# Mutating a nanobody against a tRNA-specific adenosine deaminase

The target surface in this study is mostly helical. A helix near the N-terminus and another near the C-terminus offer a mix of hydrophobic and charged side chains, with the protein's tail lying alongside. They belong to the tRNA-specific adenosine deaminase of a Chlorobiota bacterium, and the binder covering them is a nanobody of 119 residues. All structures and effects on binding described here are computed predictions, not laboratory measurements.

Target sequence: MTSEHEQYHQYFMTLALEQARIAYDCGEVPIGAIIVHNGDVISSGYNKTEQLQQSSAHAEIEAIESACTYLGTRRLQNTQLYVTLEPCTMCAGAIILARIPTVIYGAKDVKSGAVHSLYTLLHDTRLNHQCTVIDNILAMESQALLSSFFTSLRSGTIKKSSDILKKI

Starting nanobody: QVQLVESGGGLVQPGGSLRLSCAASGFTFIVYSMYWVRQAPGKGPEWLSHMDHYGKDAKYTDSVKGRFTISRDNAKNTLYLQMNSLKPDDTAVYYCVAESIILYDEIYWGQGTQVTVSS

The two are predicted to dock like this:
Amino acid sequence: MTSEHEQYHQYFMTLALEQARIAYDCGEVPIGAIIVHNGDVISSGYNKTEQLQQSSAHAEIEAIESACTYLGTRRLQNTQLYVTLEPCTMCAGAIILARIPTVIYGAKDVKSGAVHSLYTLLHDTRLNHQCTVIDNILAMESQALLSSFFTSLRSGTIKKSSDILKKI
Amino acid sequence: QVQLVESGGGLVQPGGSLRLSCAASGFTFIVYSMYWVRQAPGKGPEWLSHMDHYGKDAKYTDSVKGRFTISRDNAKNTLYLQMNSLKPDDTAVYYCVAESIILYDEIYWGQGTQVTVSS
């Protein structure tokens, strides 16, 4: 039973990781997000802060804004947000304002995370909304992608798929 | 530790069939796309088939299209190759290869299984 529940979240987190890979390919910090409504992915987002030169261009913000447009409402009831990295203070605030009931994240962000690391914003009973939070879903894969990006950035190269494997 | 272990090879007559399996462990199977590669005696490696990480998209090289079918079972962490209408030219060592959909250049190879098609 726990295995089936975790496999369900792993499936959707893999989709968020595909968004993170797109960010990687664009030279962005590789963070991705999706929003699920009634079992269907209704929006996605990836980090675009360098591409757009906008400090708020985080994966979660794009996914939330797109989901609101798709559903025609500012309140994302009956949704789940999957994000590859623990939300920061800005994104935690956006999650609360959107009334997202469930947040699933991958790796912890010990430096900026506002869910379990620096703050516990999604559990703060003083606010008018709290979330169910599930952490550590494909966390090692999320962390490996982040580490690979920063390693490649320090060396001056962004890694690419092997050309040999592409010949199929 | 990462392992890819092929099995199901052997000796078969022309026109026969074999089903190869590749058991994966030591990594999260659902974040890897999978390949079958073969190497005939005295020849370079030939990439045969690719299966995406969810098992929805299969691609084949022309020499095996219509005869070979790639599939995967993500619940069992196993990749398969169904080989039908086998020919002597299909004689080779068959390798299972995993490529990360997340990290570039993270590629693992099995040790191979021998397939021999002979009268």

Residues are numbered sequentially along each chain, not by an antibody scheme. Mutations are always in the nanobody, and each variant is compared with the parent sequence, meaning the best design up to that point.

## S100→K

S100, in CDR3, only grazes target R21. With lysine here, the variant ranks worse than the parent sequence. No reliable bound structure emerges, but a long, positive side chain near an arginine is a plausible source of trouble.

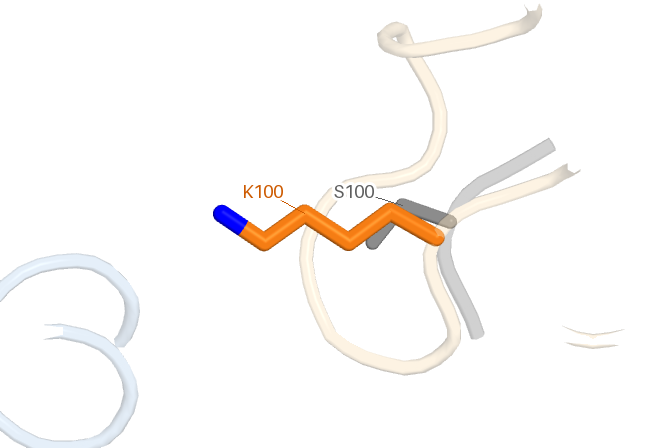
S100→K, with no target residue near enough to draw; close-ups show the old side chain in gray, the new one in orange and target residues in blue. The close-ups each come from a single predicted structure, whose polar contacts are dashed; a bond that most other predictions lack is treated as absent in the text.

## I101→V

I101 hydrogen-bonds to target R21 through its backbone, and valine shortens its side chain by one carbon. Computed binding is essentially unchanged, and the mutation is not kept. The variant's pose is uncertain, although a contact made by the backbone need not depend on that carbon.

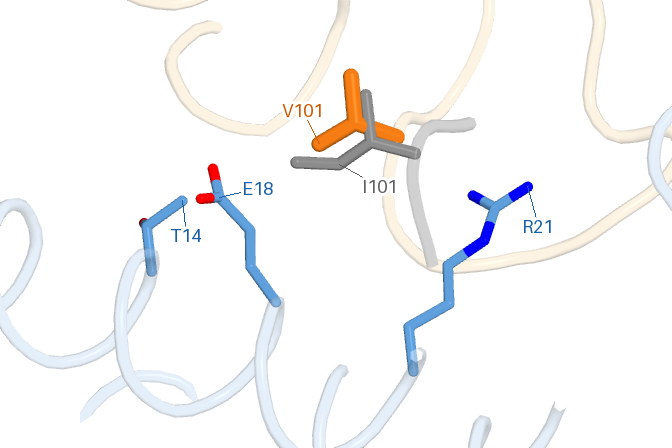
I101→V with target T14, E18 and R21.

## L103→N

Further along CDR3, L103 rests against target A144 and L145. The calculation disfavors asparagine in its place. The new contacts cannot be placed with confidence, but a polar amide is probably a poor partner for two side chains that offer no hydrogen bonds.

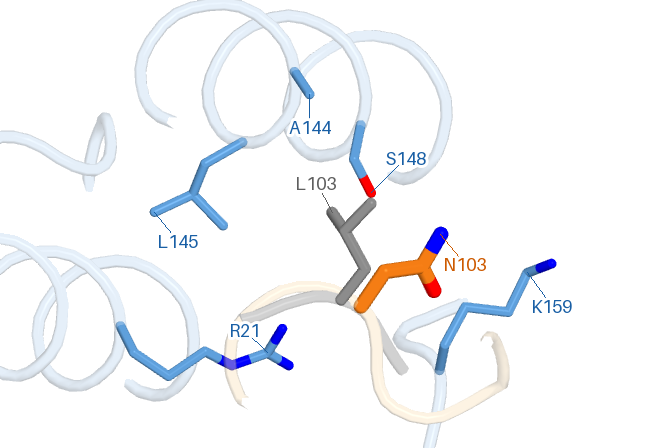
L103→N with target R21, A144, L145, S148 and K159.

## T28→V, V31→L and I101→D

In CDR1, T28 and V31 both lie against target E141, and T28 also hydrogen-bonds to it. I101 supplies its backbone bond to target R21. Mutating all three gives a variant that scores below the parent sequence and has no dependable pose. It removes a hydroxyl, enlarges a side chain and adds a charge at once, so no single mutation can be blamed.

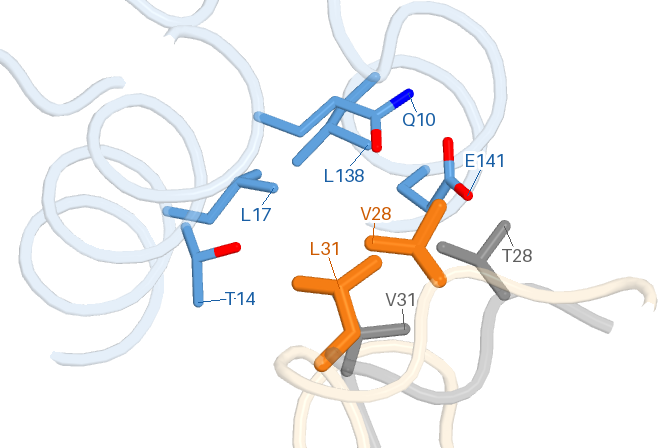
V31→L and T28→V with target Q10, T14, L17, L138 and E141.

## T28→K

Here T28 alone changes, putting a positive charge where threonine hydrogen-bonds to target E141. The variant ranks about level with the parent sequence, which stays in place. A salt bridge might seem natural, but the predicted arrangement is too uncertain to show whether one forms.

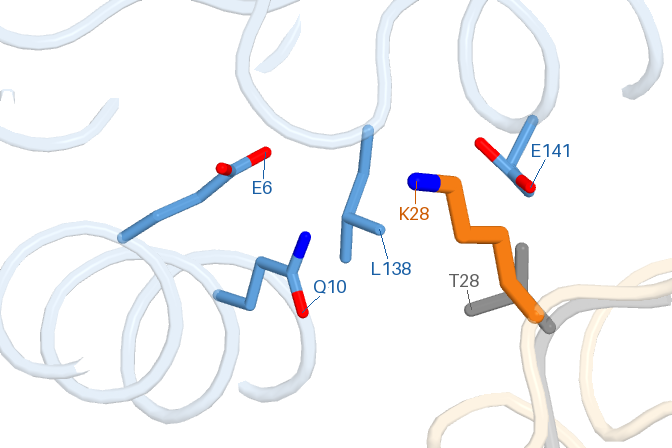
T28→K with target E6, Q10, L138 and E141.

## I102→L

I102 sits against target L17 and L145, while its backbone hydrogen-bonds to target R21. Leucine has the same atoms, branched one carbon further out. Computed binding goes up sharply, and this variant becomes the parent sequence.

L102 keeps the backbone bond and the contact with L17, and in this model it leans on target E141 in place of L145. The contacts change little for so large a gain. Leucine's shape may simply fit better between the two helices.

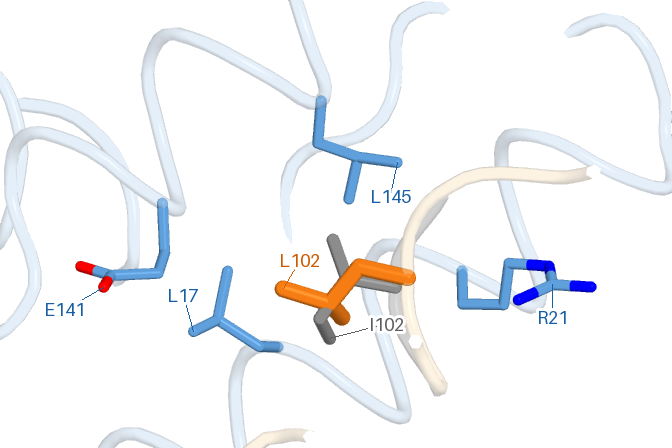
I102→L with target L17, R21, E141 and L145.

## T28→K alongside L102

In the new parent sequence, T28 still touches and hydrogen-bonds to target E141. The lysine mutation, repeated in this setting, is expected to reduce affinity.

K28 lies along target L138 and E141 without a hydrogen bond or salt bridge, and nanobody I30 picks up a contact with target T14. Losing the threonine's bond may explain the decline. A mutation that is neutral in one sequence can carry a cost in a close relative.

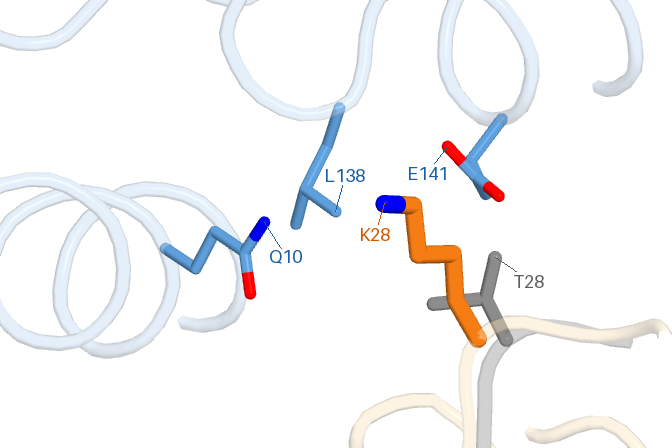
T28→K with target Q10, L138 and E141.

## L102→R

L102 touches target L17 and E141 and holds the backbone bond to R21. The arginine variant scores far below the parent sequence, and no trustworthy pose is found. Despite the nearby glutamate, a large charged group probably fits badly in a site lined by leucine and flanked by another arginine.

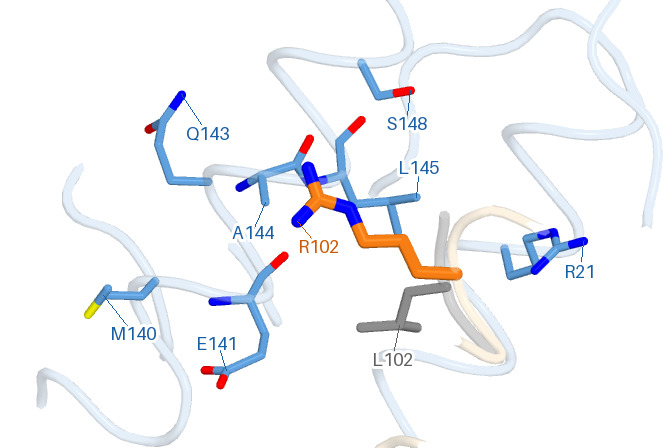
L102→R, overlaid on the parent's pose, with target R21, M140, E141, Q143, A144, L145 and S148.

## Y35→W

Y35, in CDR1, contacts I164 in the target's tail. Tryptophan makes no appreciable difference to computed binding and is not carried forward. W35 meets the same isoleucine, so the larger ring seems to find nothing more to hold.

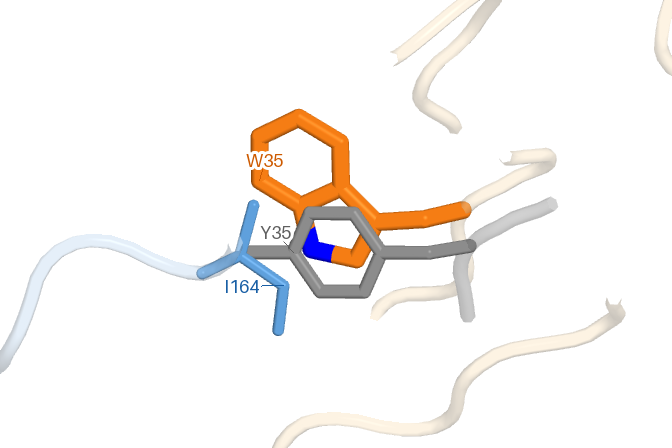
Y35→W with target I164.

## Y54→L

In CDR2, Y54 spreads across target Y11, T14, L15 and E18 and hydrogen-bonds to E18. Leucine is favored by the calculation and joins the parent sequence.

In this model L54 touches only target Y11. Its neighbors adjust: nanobody I30 moves from target Q10 to Y11, and nanobody H53 settles against target E18. The mutated residue's own contacts do not explain the gain, though a smaller side chain may let the loops seat more comfortably.

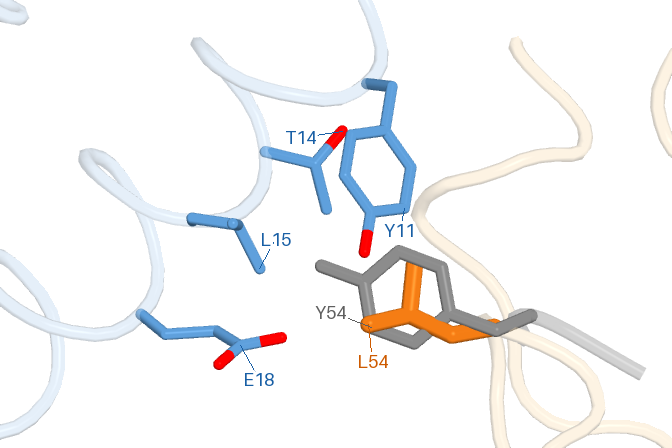
Y54→L with target Y11, T14, L15 and E18.

## K56→R, Y104→D and D105→N

K56 hydrogen-bonds to target Y11, and D105 forms a salt bridge with target K167. Y104 reaches widely, touching target R21, Y24, K159, K160 and S161 and hydrogen-bonding to R21, D25 and the backbone of K159. With all three replaced, the variant ranks better and becomes the parent sequence.

R56 now forms a salt bridge with target E18 and D104 forms one with target R21, while N105 has no lasting partner. Matching both charges on this helix may outweigh the loss of the tyrosine's broad contact. Because the mutations arrive together, their separate contributions are unknown.

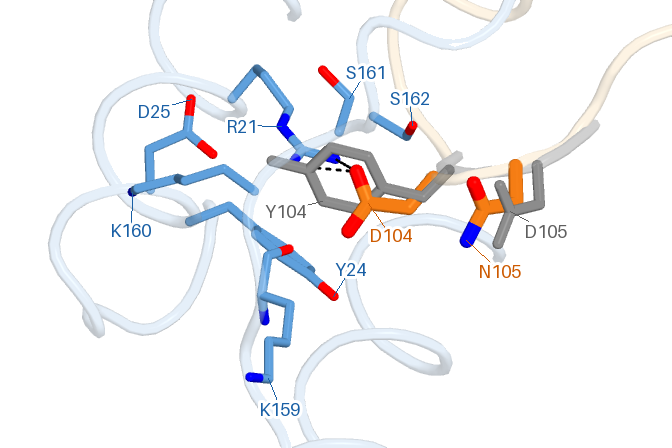
Y104→D and D105→N with target R21, Y24, D25, K159, K160, S161 and S162.

## L103→R

L103 at this stage rests on target A144. Computed binding goes down when arginine replaces it. R103 only brushes target R21 and A144, although nanobody D104 gains a contact with target K160. Together with the asparagine result, this suggests that the position needs a hydrophobic side chain.

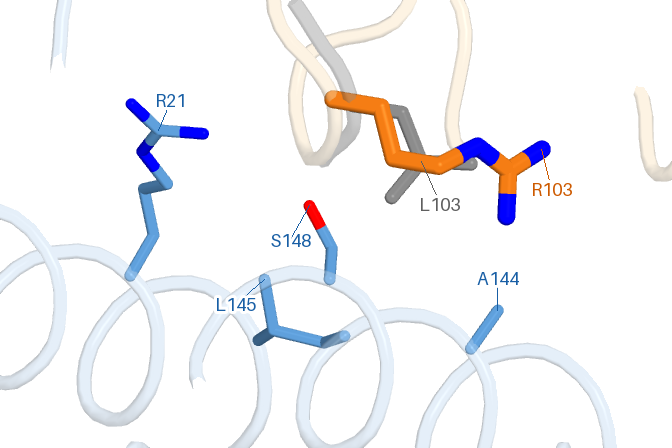
L103→R with target R21, A144, L145 and S148.

## D104→Q

D104 makes the salt bridge to target R21, and glutamine offers a longer, neutral alternative. The variant scores below the parent sequence. Q104 makes only glancing contact with target R21 and K160, providing neither aspartate's charge pairing nor the earlier tyrosine's broad surface. The salt bridge therefore appears to matter, though this comparison does not rank aspartate against tyrosine.

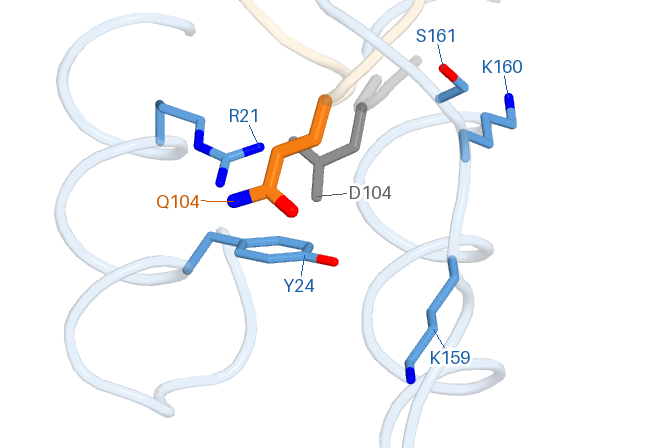
D104→Q with target R21, Y24, K159, K160 and S161.

## T28→D

T28 continues to hydrogen-bond to target E141 and lie against it. Aspartate here is expected to reduce affinity greatly, and the model yields no convincing complex. Repulsion between two carboxylates is a likely cause. Since lysine brings no gain either, the site seems to prefer a small neutral hydrogen-bond donor to either charge.

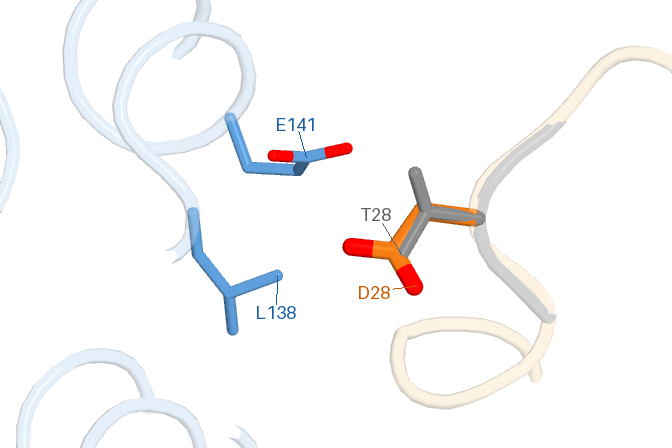
T28→D, overlaid on the parent's pose, with target L138 and E141.

## T28→G, L102→S and N105→M

T28 holds target E141, and N105 has no steady target contact. L102 now touches target L17, E141 and L145 and keeps its backbone bond to R21. The calculation strongly disfavors this triple mutation, and its pose is unresolved. Trimming two interface side chains plausibly removes too much contact, but the loss cannot be divided among the three changes.

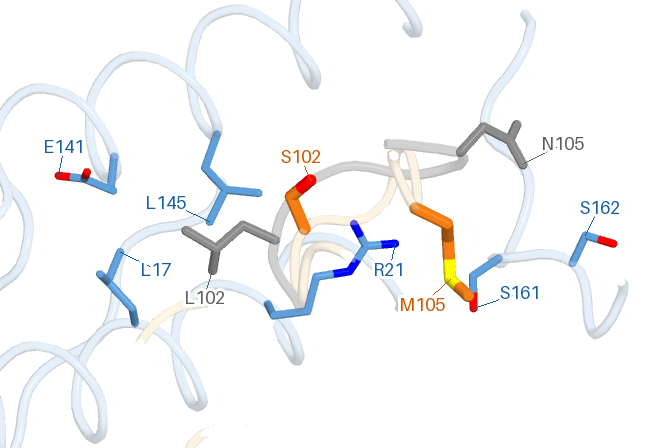
L102→S and N105→M, overlaid on the parent's pose, with target L17, R21, E141, L145, S161 and S162.

## H53→S

H53, in CDR2, presses against target E18 and hydrogen-bonds to it. The much smaller serine is expected to enhance affinity, and it enters the parent sequence.

S53 has only faint contact with target T14 and E18. In CDR1, I30 regains target Q10 and V31 regains target E141, while nanobody D52 comes close to the like charge of E18. Removing the ring may let CDR1 settle, and the histidine's bond may be dispensable with R56 available to pair with E18.

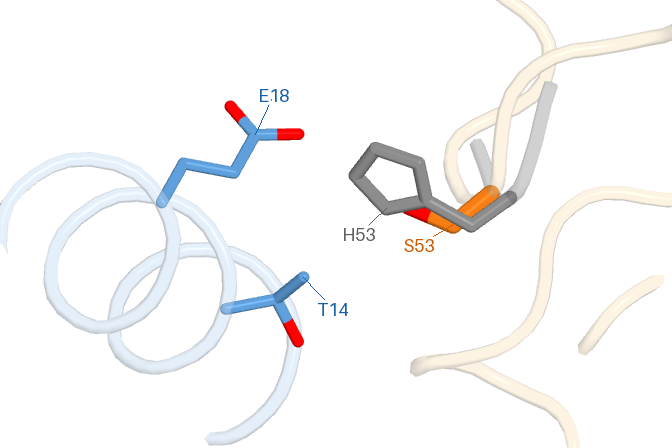
H53→S with target T14 and E18.

## L102→N

L102 lies among target L17, E141 and L145, with its backbone bonded to R21. Asparagine is similar in size and branching, but polar. This variant ranks far worse than the parent sequence.

N102 still touches target L17 and L145, retains the R21 bond and adds a hydrogen bond to the backbone of E141. Elsewhere, nanobody W47 loses target I168. The likely cost is stripping water from an amide to place it between leucines, which the added bond does not repay.

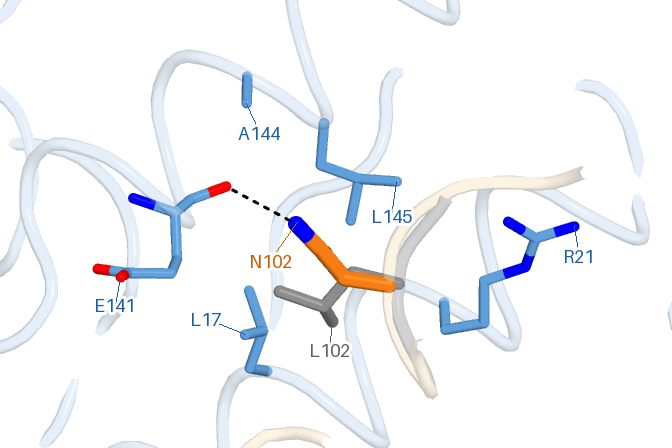
L102→N with target L17, R21, E141, A144 and L145.

## The resulting nanobody

The best design carries H53→S, Y54→L, K56→R, I102→L, Y104→D and D105→N. It ranks far better than the starting nanobody, and its interface is predicted with confidence.

Final sequence: QVQLVESGGGLVQPGGSLRLSCAASGFTFIVYSMYWVRQAPGKGPEWLSHMDSLGRDAKYTDSVKGRFTISRDNAKNTLYLQMNSLKPDDTAVYYCVAESILLDNEIYWGQGTQVTVSS

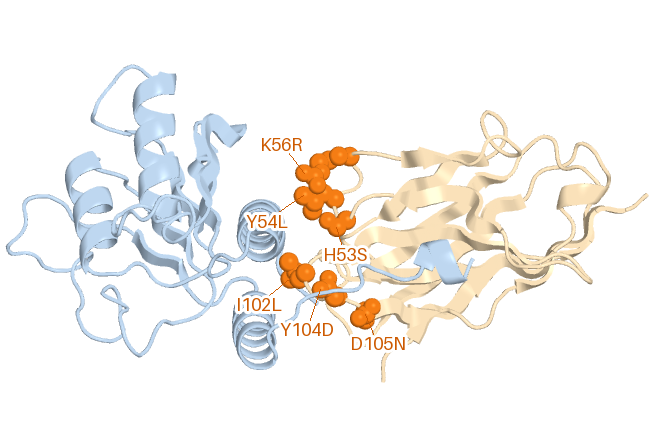
The final complex, with the target in pale blue, the nanobody in pale orange and the side chains that differ from the start as orange spheres.

## What this target wants from a binder

The predictions favor a hydrophobic center in CDR3. Leucine at nanobody position 102 fits against target L17, E141 and L145 while its backbone bonds to R21, and leucine at 103 covers target A144. The polar and charged replacements tried at these positions are all disfavored.

Around that center, the favored design pairs nanobody D104 with target R21 and nanobody R56 with target E18, although the benefit of R56 is never tested alone. Threonine at position 28 supplies a neutral hydrogen bond to target E141, with V31 beside it and I30 on target Q10. In CDR2 the calculation prefers less bulk: serine at 53, and leucine at 54, which in the final model covers target Y11, T14 and L15. Nanobody W47 and I107 contact the target's tail, but their importance is untested.

The predictions argue against either charge at position 28, especially a negative one, against lysine at 100, and against exchanging the aspartate at 104 for glutamine. Above all, they favor keeping position 102 nonpolar, even when a polar side chain offers an extra hydrogen bond.